Researcher: The target is large ribosomal subunit protein bL25 (rplY) from Marinomonas sp.

Target sequence: MSLSINAVARTQEGKGASRRLRNEGLVPAVIYGGETAPVSISFKDNELLKAVGTPGFLTGLVEVTVEGKTEQVLVKALQRHPSTGAVMHMDLQRAQADKAITTRVPLSFINAAQSEGVSKQGGRLTVESKLAEVRCLPANLPEVLTVDVIKGQLDQIFHLSDVILPEGVELVSLLKGEDHDQPIARIGKSKR

Starting antibody Fv: VH: QVQLVQSGAEVKKPGASVKLSCKASGYTFTKYYINWVRQAPGKGLEWIARINPNSGKTYYNEKFKGRATLTADKSTSTAYMQLSSLRSEDTAVYFCARDTYYYDSSGWSEYFDYWGQGTTVTVSS VL: DIVMTQSPSSLSASVGDRVTITCKASQDISSYVAWYQQKPGKAPKALIYAASSLQSGVPDRFTGSGSGTDFTLTISSLQPEDFADYFCQQSYDTPYTFGGGTKVEIK

Co-folded model of the target and the binder:
Amino acid sequence: MSLSINAVARTQEGKGASRRLRNEGLVPAVIYGGETAPVSISFKDNELLKAVGTPGFLTGLVEVTVEGKTEQVLVKALQRHPSTGAVMHMDLQRAQADKAITTRVPLSFINAAQSEGVSKQGGRLTVESKLAEVRCLPANLPEVLTVDVIKGQLDQIFHLSDVILPEGVELVSLLKGEDHDQPIARIGKSKR
Amino acid sequence: QVQLVQSGAEVKKPGASVKLSCKASGYTFTKYYINWVRQAPGKGLEWIARINPNSGKTYYNEKFKGRATLTADKSTSTAYMQLSSLRSEDTAVYFCARDTYYYDSSGWSEYFDYWGQGTTVTVSS
Amino acid sequence: DIVMTQSPSSLSASVGDRVTITCKASQDISSYVAWYQQKPGKAPKALIYAASSLQSGVPDRFTGSGSGTDFTLTISSLQPEDFADYFCQQSYDTPYTFGGGTKVEIK
Repeated sequence: MSLSINAVARTQEGKGASRRLRNEGLVPAVIYGGETAPVSISFKDNELLKAVGTPGFLTGLVEVTVEGKTEQVLVKALQRHPSTGAVMHMDLQRAQADKAITTRVPLSFINAAQSEGVSKQGGRLTVESKLAEVRCLPANLPEVLTVDVIKGQLDQIFHLSDVILPEGVELVSLLKGEDHDQPIARIGKSKR
Repeated sequence: QVQLVQSGAEVKKPGASVKLSCKASGYTFTKYYINWVRQAPGKGLEWIARINPNSGKTYYNEKFKGRATLTADKSTSTAYMQLSSLRSEDTAVYFCARDTYYYDSSGWSEYFDYWGQGTTVTVSS
Repeated sequence: DIVMTQSPSSLSASVGDRVTITCKASQDISSYVAWYQQKPGKAPKALIYAASSLQSGVPDRFTGSGSGTDFTLTISSLQPEDFADYFCQQSYDTPYTFGGGTKVEIK
């Protein structure tokens, strides 16, 4: 299920232009990547606020319509005002249906409380990586990747190779070989 | 003060082997991978292989698999590359370089931050 | 293998000029790009890593940008010591591959 939002093209860029847009209730953004040049756009603040609150908008594919033309994109970066939380700027990367994309996907570690390492051996799960970088076609992009730590023991280290991968999804680090199987979590002694 | 100091120039005949050394200093040798890269005269750079000096595990560019052998000696902080069955097209400057892989957990910062001075290998009949 | 297409292959510029060198990857490589400077008879020296991060000790007239497939190295005001060859490198997938290089000549 793809989410959609309308945007308006803009020709003016830079710090001053961005402030003027935000004063008019618009949020500046850039669409980049693929085979075409970057395009500067803006979103209506109220429409963007609603979209950002929608599950899957920040982590999945989004359809952005600019002057009647629709592009599939991923949210790659988002700047927020530190005190209000308002979105100040967004970076969007183009996704083409027949070309692989690279993006970061959240990791979900499940069953830690039921593991022997945590429940019986006085351990605590420490998550060292909250995201994993994946390569896949846009249609195969998962919202989350799961690591099942039910069999975890005290002092066990979990690695990228322990991530449960859906069909068509690869971990980018592992493309470089088994020696790039980075640690992502461990069950270590609780600090009291 | 990180330094990678390589062995001297070599002149070889086709079919011979060469073993190059790369002595590291100024850092903990076993914490960083060592890569080998060559540059033929007037040409670009070509990655050959890498080694984890702690475990001895290696990964080779398929183009060099079977001819290149990487080793490391932890006690002397020295990495070695042996290249066998030399041909005239192996004439190049061979560099060792330190890899930042385990230094930066981001993964994006993997690059070669320090390079040896290079060793010229000339293969001629 | 990921092909890094670097352009131009050479350029001539005057001291103080802004110089732009580009690399295009044959596939999406995120930000796994480094840029190196190599002077004649010397080993390469790292300038930029992670597409846009400046290596310690490198002057801030060097900037890198890009993500995905298109990457740029810019020298904002060319200095006499910037005469060199410049290479991009991808570290997304093995074999690691380099751009063909750009020779920068000072007029």

Modeller: All structures and effects on binding here are predictions, presumably reasonable guesses, rather than measurements.

Researcher: Numbering each chain sequentially, what about heavy-chain glutamate in place of Arg50 and tryptophan in place of Tyr59? Arg50 salt-bridges target Asp179 and hydrogen-bonds to His180 and the Lys176 backbone; Tyr59 only grazes that region.

Modeller: This variant is expected to reduce affinity greatly, and its placement is uncertain. Glutamate near target Asp179 probably turns attraction into repulsion, though tryptophan may contribute.

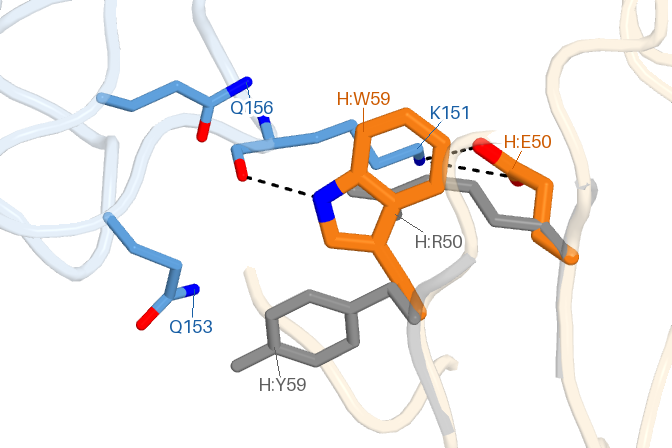
Heavy-chain Glu50 and Trp59 (orange), with the old side chains overlaid (gray) and target Lys151, Gln153 and Gln156 (blue). Dashes in these pictures mark polar contacts in a single prediction; the text goes by what most predictions agree on, which may be fewer bonds.

Researcher: And heavy-chain threonine in place of Tyr102, tyrosine in place of Trp108 and proline in place of Ser109? Only Trp108 has a steady contact, against target Arg104.

Modeller: These changes are expected to enhance affinity greatly, giving a new working design. None of the new residues steadily touches the target, but heavy-chain Tyr103 gains contacts with target Asp181 and Pro183. Together they may reshape CDR-H3.

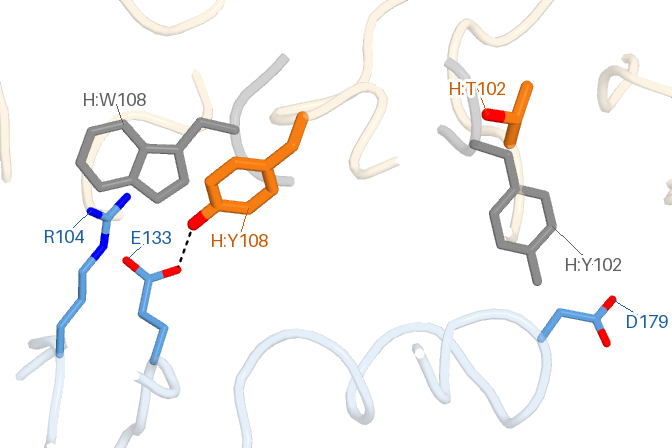
Heavy-chain Tyr108 and Thr102, with target Arg104, Glu133 and Asp179.

Researcher: What about heavy-chain arginine in place of Tyr59 and histidine in place of Tyr103? Tyr59 hydrogen-bonds to target Asp179; Tyr103 contacts target His159, Asp181 and Pro183.

Modeller: Predicted affinity hardly moves, so the working design stays. Arg59 reaches target Leu175 and Lys176, while His103 only brushes Pro183. Gains and losses may cancel.

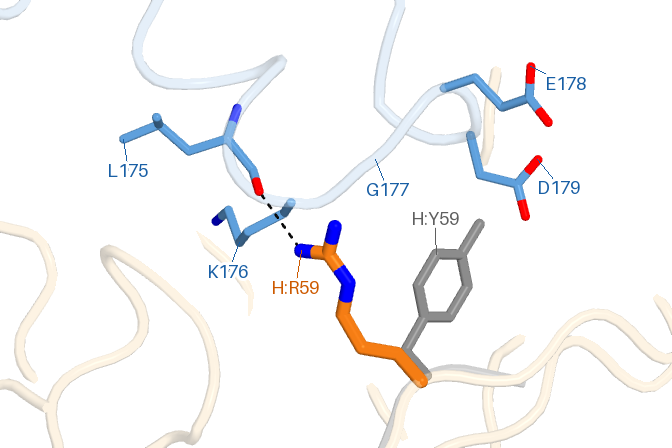
Heavy-chain Arg59, with target Leu175 through Asp179.

Researcher: And alanine in place of heavy-chain Tyr59 alone, removing the ring that lies against target Asp179?

Modeller: Affinity is expected to stay similar, and alanine is not kept. It makes no lasting contact, and heavy-chain Tyr103 loses its packing too, suggesting neither ring's packing is essential.

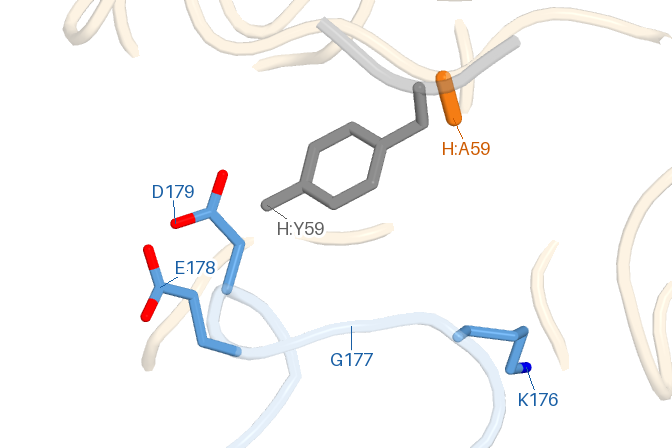
Heavy-chain Ala59, with target Lys176 through Asp179.

Researcher: What of heavy-chain tyrosine in place of Asn52 and glycine in place of Asn54? Asn52 hydrogen-bonds to target Asp179; Asn54 has no regular target partner.

Modeller: The pair is expected to reduce affinity. Tyr52 loses that bond and scarcely reaches Asp179. The ring may fit poorly, or glycine may loosen the loop.

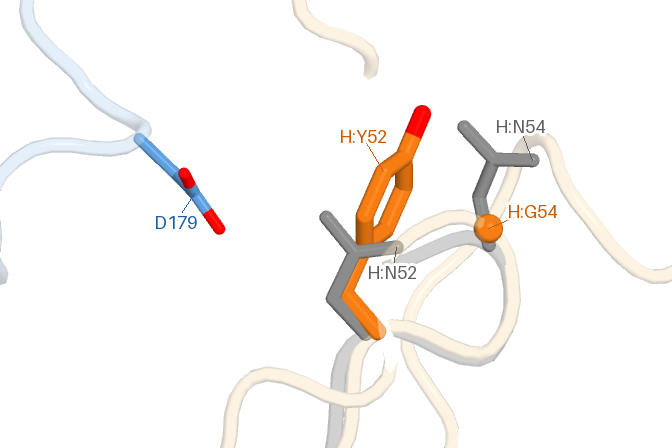
Heavy-chain Tyr52 and Gly54, with target Asp179.

Researcher: Heavy-chain Asp99 has no steady target contact. What does glutamate in its place do?

Modeller: It is expected to reduce affinity. Glu99 gains a hydrogen bond to target His180, while heavy-chain Tyr103 loses its hold on Asp181 and Pro183. Similar losses were tolerated earlier, so the longer side chain may disturb the loop in other ways.

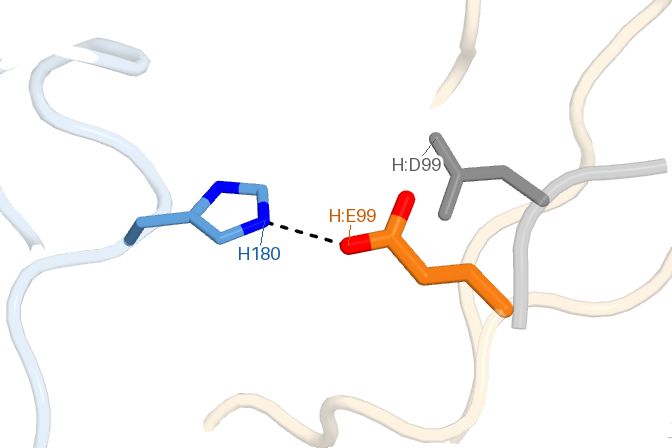
Heavy-chain Glu99, with target His180.

Researcher: How about arginine in place of heavy-chain Lys31 and glutamate in place of light-chain Asp93? Lys31 lacks stable contacts; Asp93 salt-bridges target Arg135 and rests against Leu175.

Modeller: This variant is expected to enhance affinity and becomes the working design. Arg31 stays unengaged, Glu93 keeps both contacts, and light-chain Thr94 gains a backbone hydrogen bond with target Leu175 and packing against Lys176. Glutamate's extra reach may let its loop settle closer.

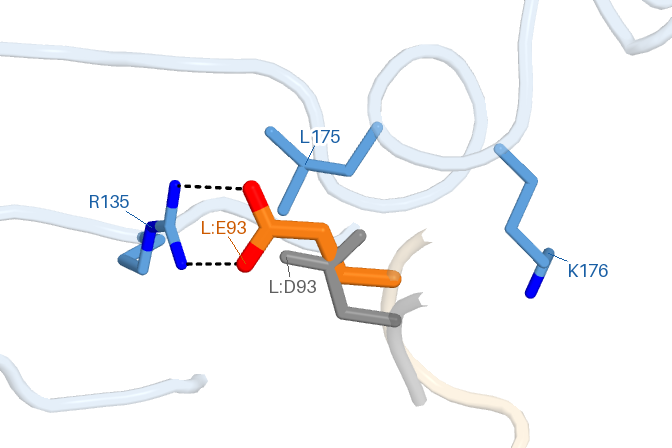
Light-chain Glu93, with target Arg135, Leu175 and Lys176.

Researcher: And glutamine in place of heavy-chain Arg50, with tryptophan in place of light-chain Tyr32? Arg50 holds target Lys176 and Asp179; Tyr32 contacts target Glu133 and Val172.

Modeller: That is expected to reduce affinity slightly. Gln50 loses the salt bridge and backbone bond. Trp32 still hydrogen-bonds to Glu133 but trades Val172 for Lys176. New contacts with Asp179 from heavy-chain Asn52 and Lys57 may cushion the loss.

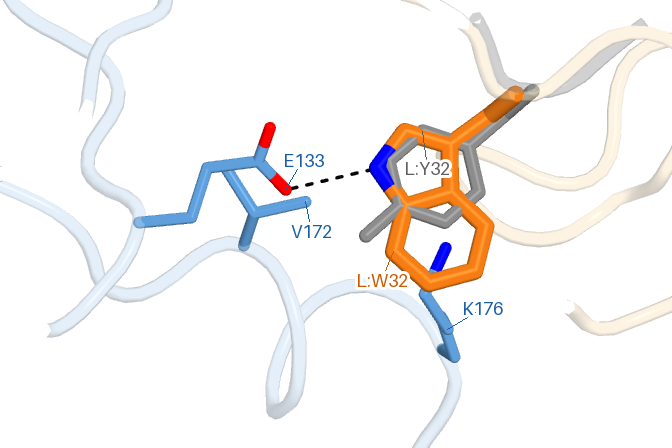
Light-chain Trp32, with target Glu133, Val172 and Lys176.

Researcher: What about heavy-chain lysine in place of Arg31 and arginine in place of Lys57? Only Lys57 engages the target, salt-bridging Glu178.

Modeller: Expected affinity is about the same, and neither is kept. Arg57 preserves the bridge, so either positive side chain seems to serve.

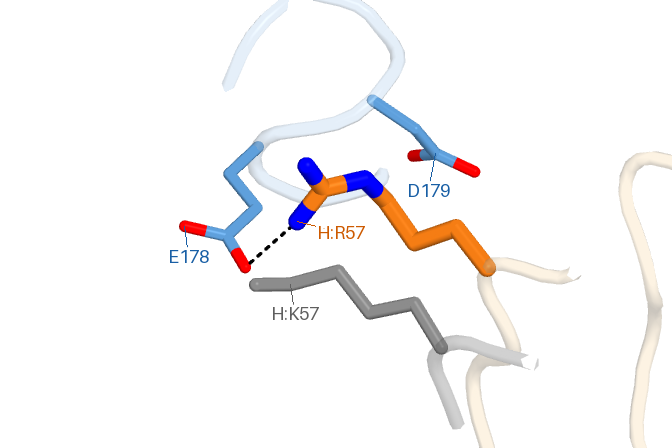
Heavy-chain Arg57, with target Glu178 and Asp179.

Researcher: And tryptophan in place of both heavy-chain Tyr101 and Tyr111, plus asparagine in place of light-chain Ser31? Only Tyr101 consistently touches the target, at His180.

Modeller: They are expected to enhance affinity slightly, and all enter the working design. Trp101 lies against His180, now joined by heavy-chain Tyr33; the other two remain unengaged. A broader aromatic surface may help, but no change is isolated.

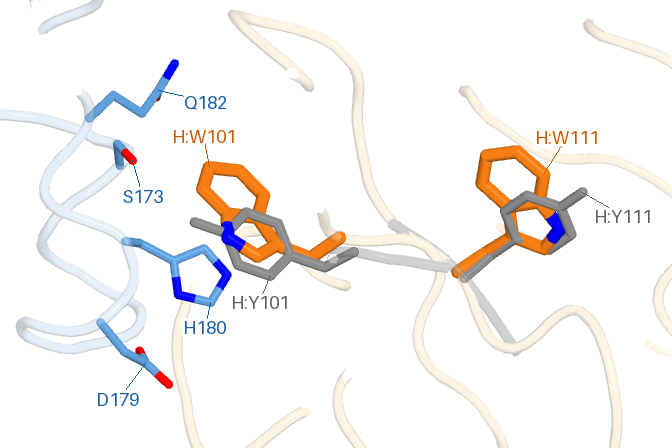
Heavy-chain Trp101 and Trp111, with target Ser173, Asp179, His180 and Gln182.

Researcher: What does lysine in place of heavy-chain Arg31, which has no target partner, do alone?

Modeller: Predicted affinity is essentially unchanged, so arginine stays. Lysine finds no partner either. This suggests light-chain Glu93 supplied the earlier gain shared with Arg31.

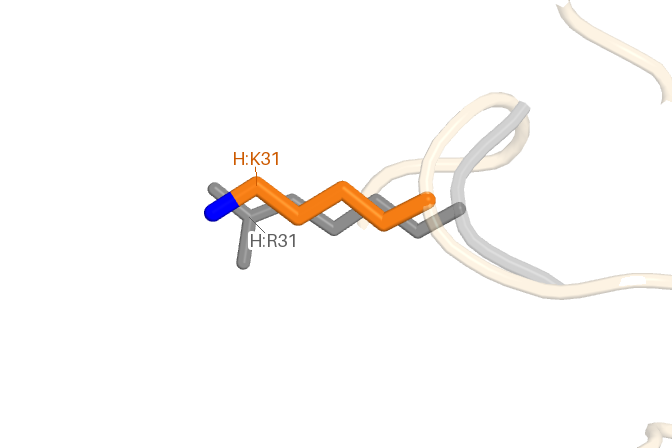
Lysine in place of heavy-chain Arg31, with no target residue close enough to draw.

Researcher: And that same change with glutamate in place of heavy-chain Asp104, also without steady contacts?

Modeller: Affinity is expected to hold level, and the working design stands. Neither new residue engages the target, and both preserve charge, which probably explains the tolerance.

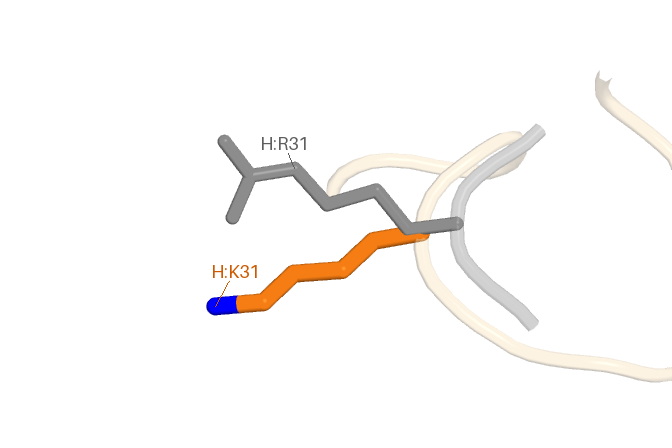
Heavy-chain Lys31, with no target residue in drawing range.

Researcher: What about heavy-chain histidine in place of Tyr33 and glutamine in place of Trp101, with aspartate in place of light-chain Gln27? Both rings touch target His180, Tyr33 also bonds to the Asp179 backbone, and Gln27 hydrogen-bonds to target Arg135.

Modeller: This combination is expected to reduce affinity. His33 only skims the target, Gln101 and Asp27 lose steady contact, and heavy-chain Lys57 loses its bridge to Glu178. Less aromatic cover on His180 is one plausible cause.

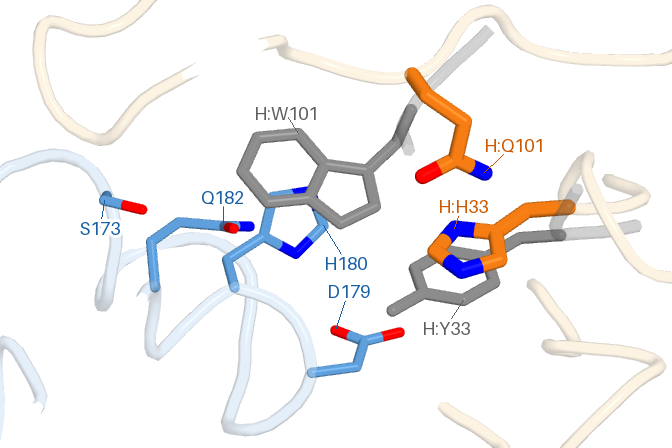
Heavy-chain His33 and Gln101, with target Ser173, Asp179, His180 and Gln182.

Researcher: And heavy-chain lysine in place of Arg31, histidine in place of Asn52 and tyrosine in place of Trp111? None steadily touches the target in the working design.

Modeller: They are expected to reduce affinity slightly. The replacements make no lasting contacts, but heavy-chain Tyr33 loses its bond to target Asp179, and heavy-chain Glu110 its packing against His180. The effect seems indirect.

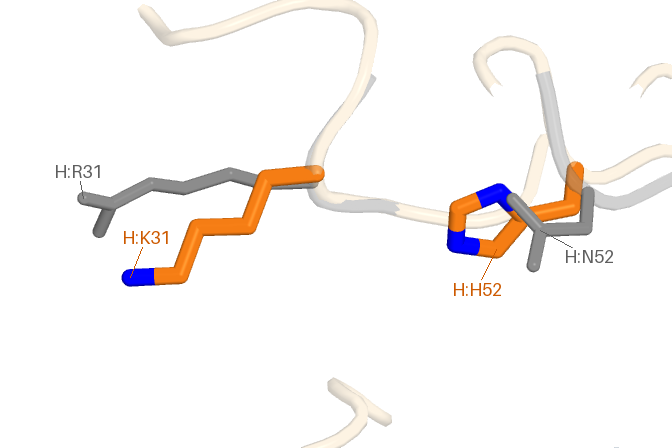
Heavy-chain His52 and Lys31, with no target residue near enough to show.

Researcher: Which design comes out best overall?

Modeller: The one carrying heavy-chain Arg31, Trp101, Thr102, Tyr108, Pro109 and Trp111, with light-chain Asn31 and Glu93. These are expected to enhance affinity greatly over the start, with moderate confidence in the modelled interface.

Final sequence: VH: QVQLVQSGAEVKKPGASVKLSCKASGYTFTRYYINWVRQAPGKGLEWIARINPNSGKTYYNEKFKGRATLTADKSTSTAYMQLSSLRSEDTAVYFCARDTWTYDSSGYPEWFDYWGQGTTVTVSS VL: DIVMTQSPSSLSASVGDRVTITCKASQDISNYVAWYQQKPGKAPKALIYAASSLQSGVPDRFTGSGSGTDFTLTISSLQPEDFADYFCQQSYETPYTFGGGTKVEIK

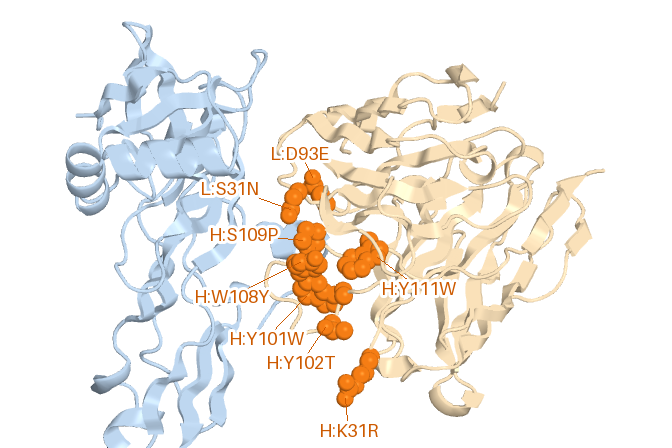
The final complex, with the target pale blue, the binder pale orange and changed side chains as orange spheres.

Researcher: What does this target want from a binder?

Modeller: The predictions favor complementary charges and aromatic cover around target Leu175 to His180. Positive heavy-chain residues 50 and 57 meet Asp179 and Glu178, heavy-chain Glu110 pairs with Lys176, and rings at heavy-chain 33 and 101 lie against His180. Light-chain Glu93 pairs with target Arg135, while light-chain Asp28, Tyr32 and Tyr92 together cover target Thr102, Glu133 and Val172. Heavy-chain Thr102, Tyr108 and Pro109 are favored as a set, perhaps for loop shape.

They disfavor glutamate at heavy-chain 99 and, with less certainty because changes came together, replacing heavy-chain Arg50, putting a ring at heavy-chain 52, or giving up heavy-chain Tyr33 and the ring at 101.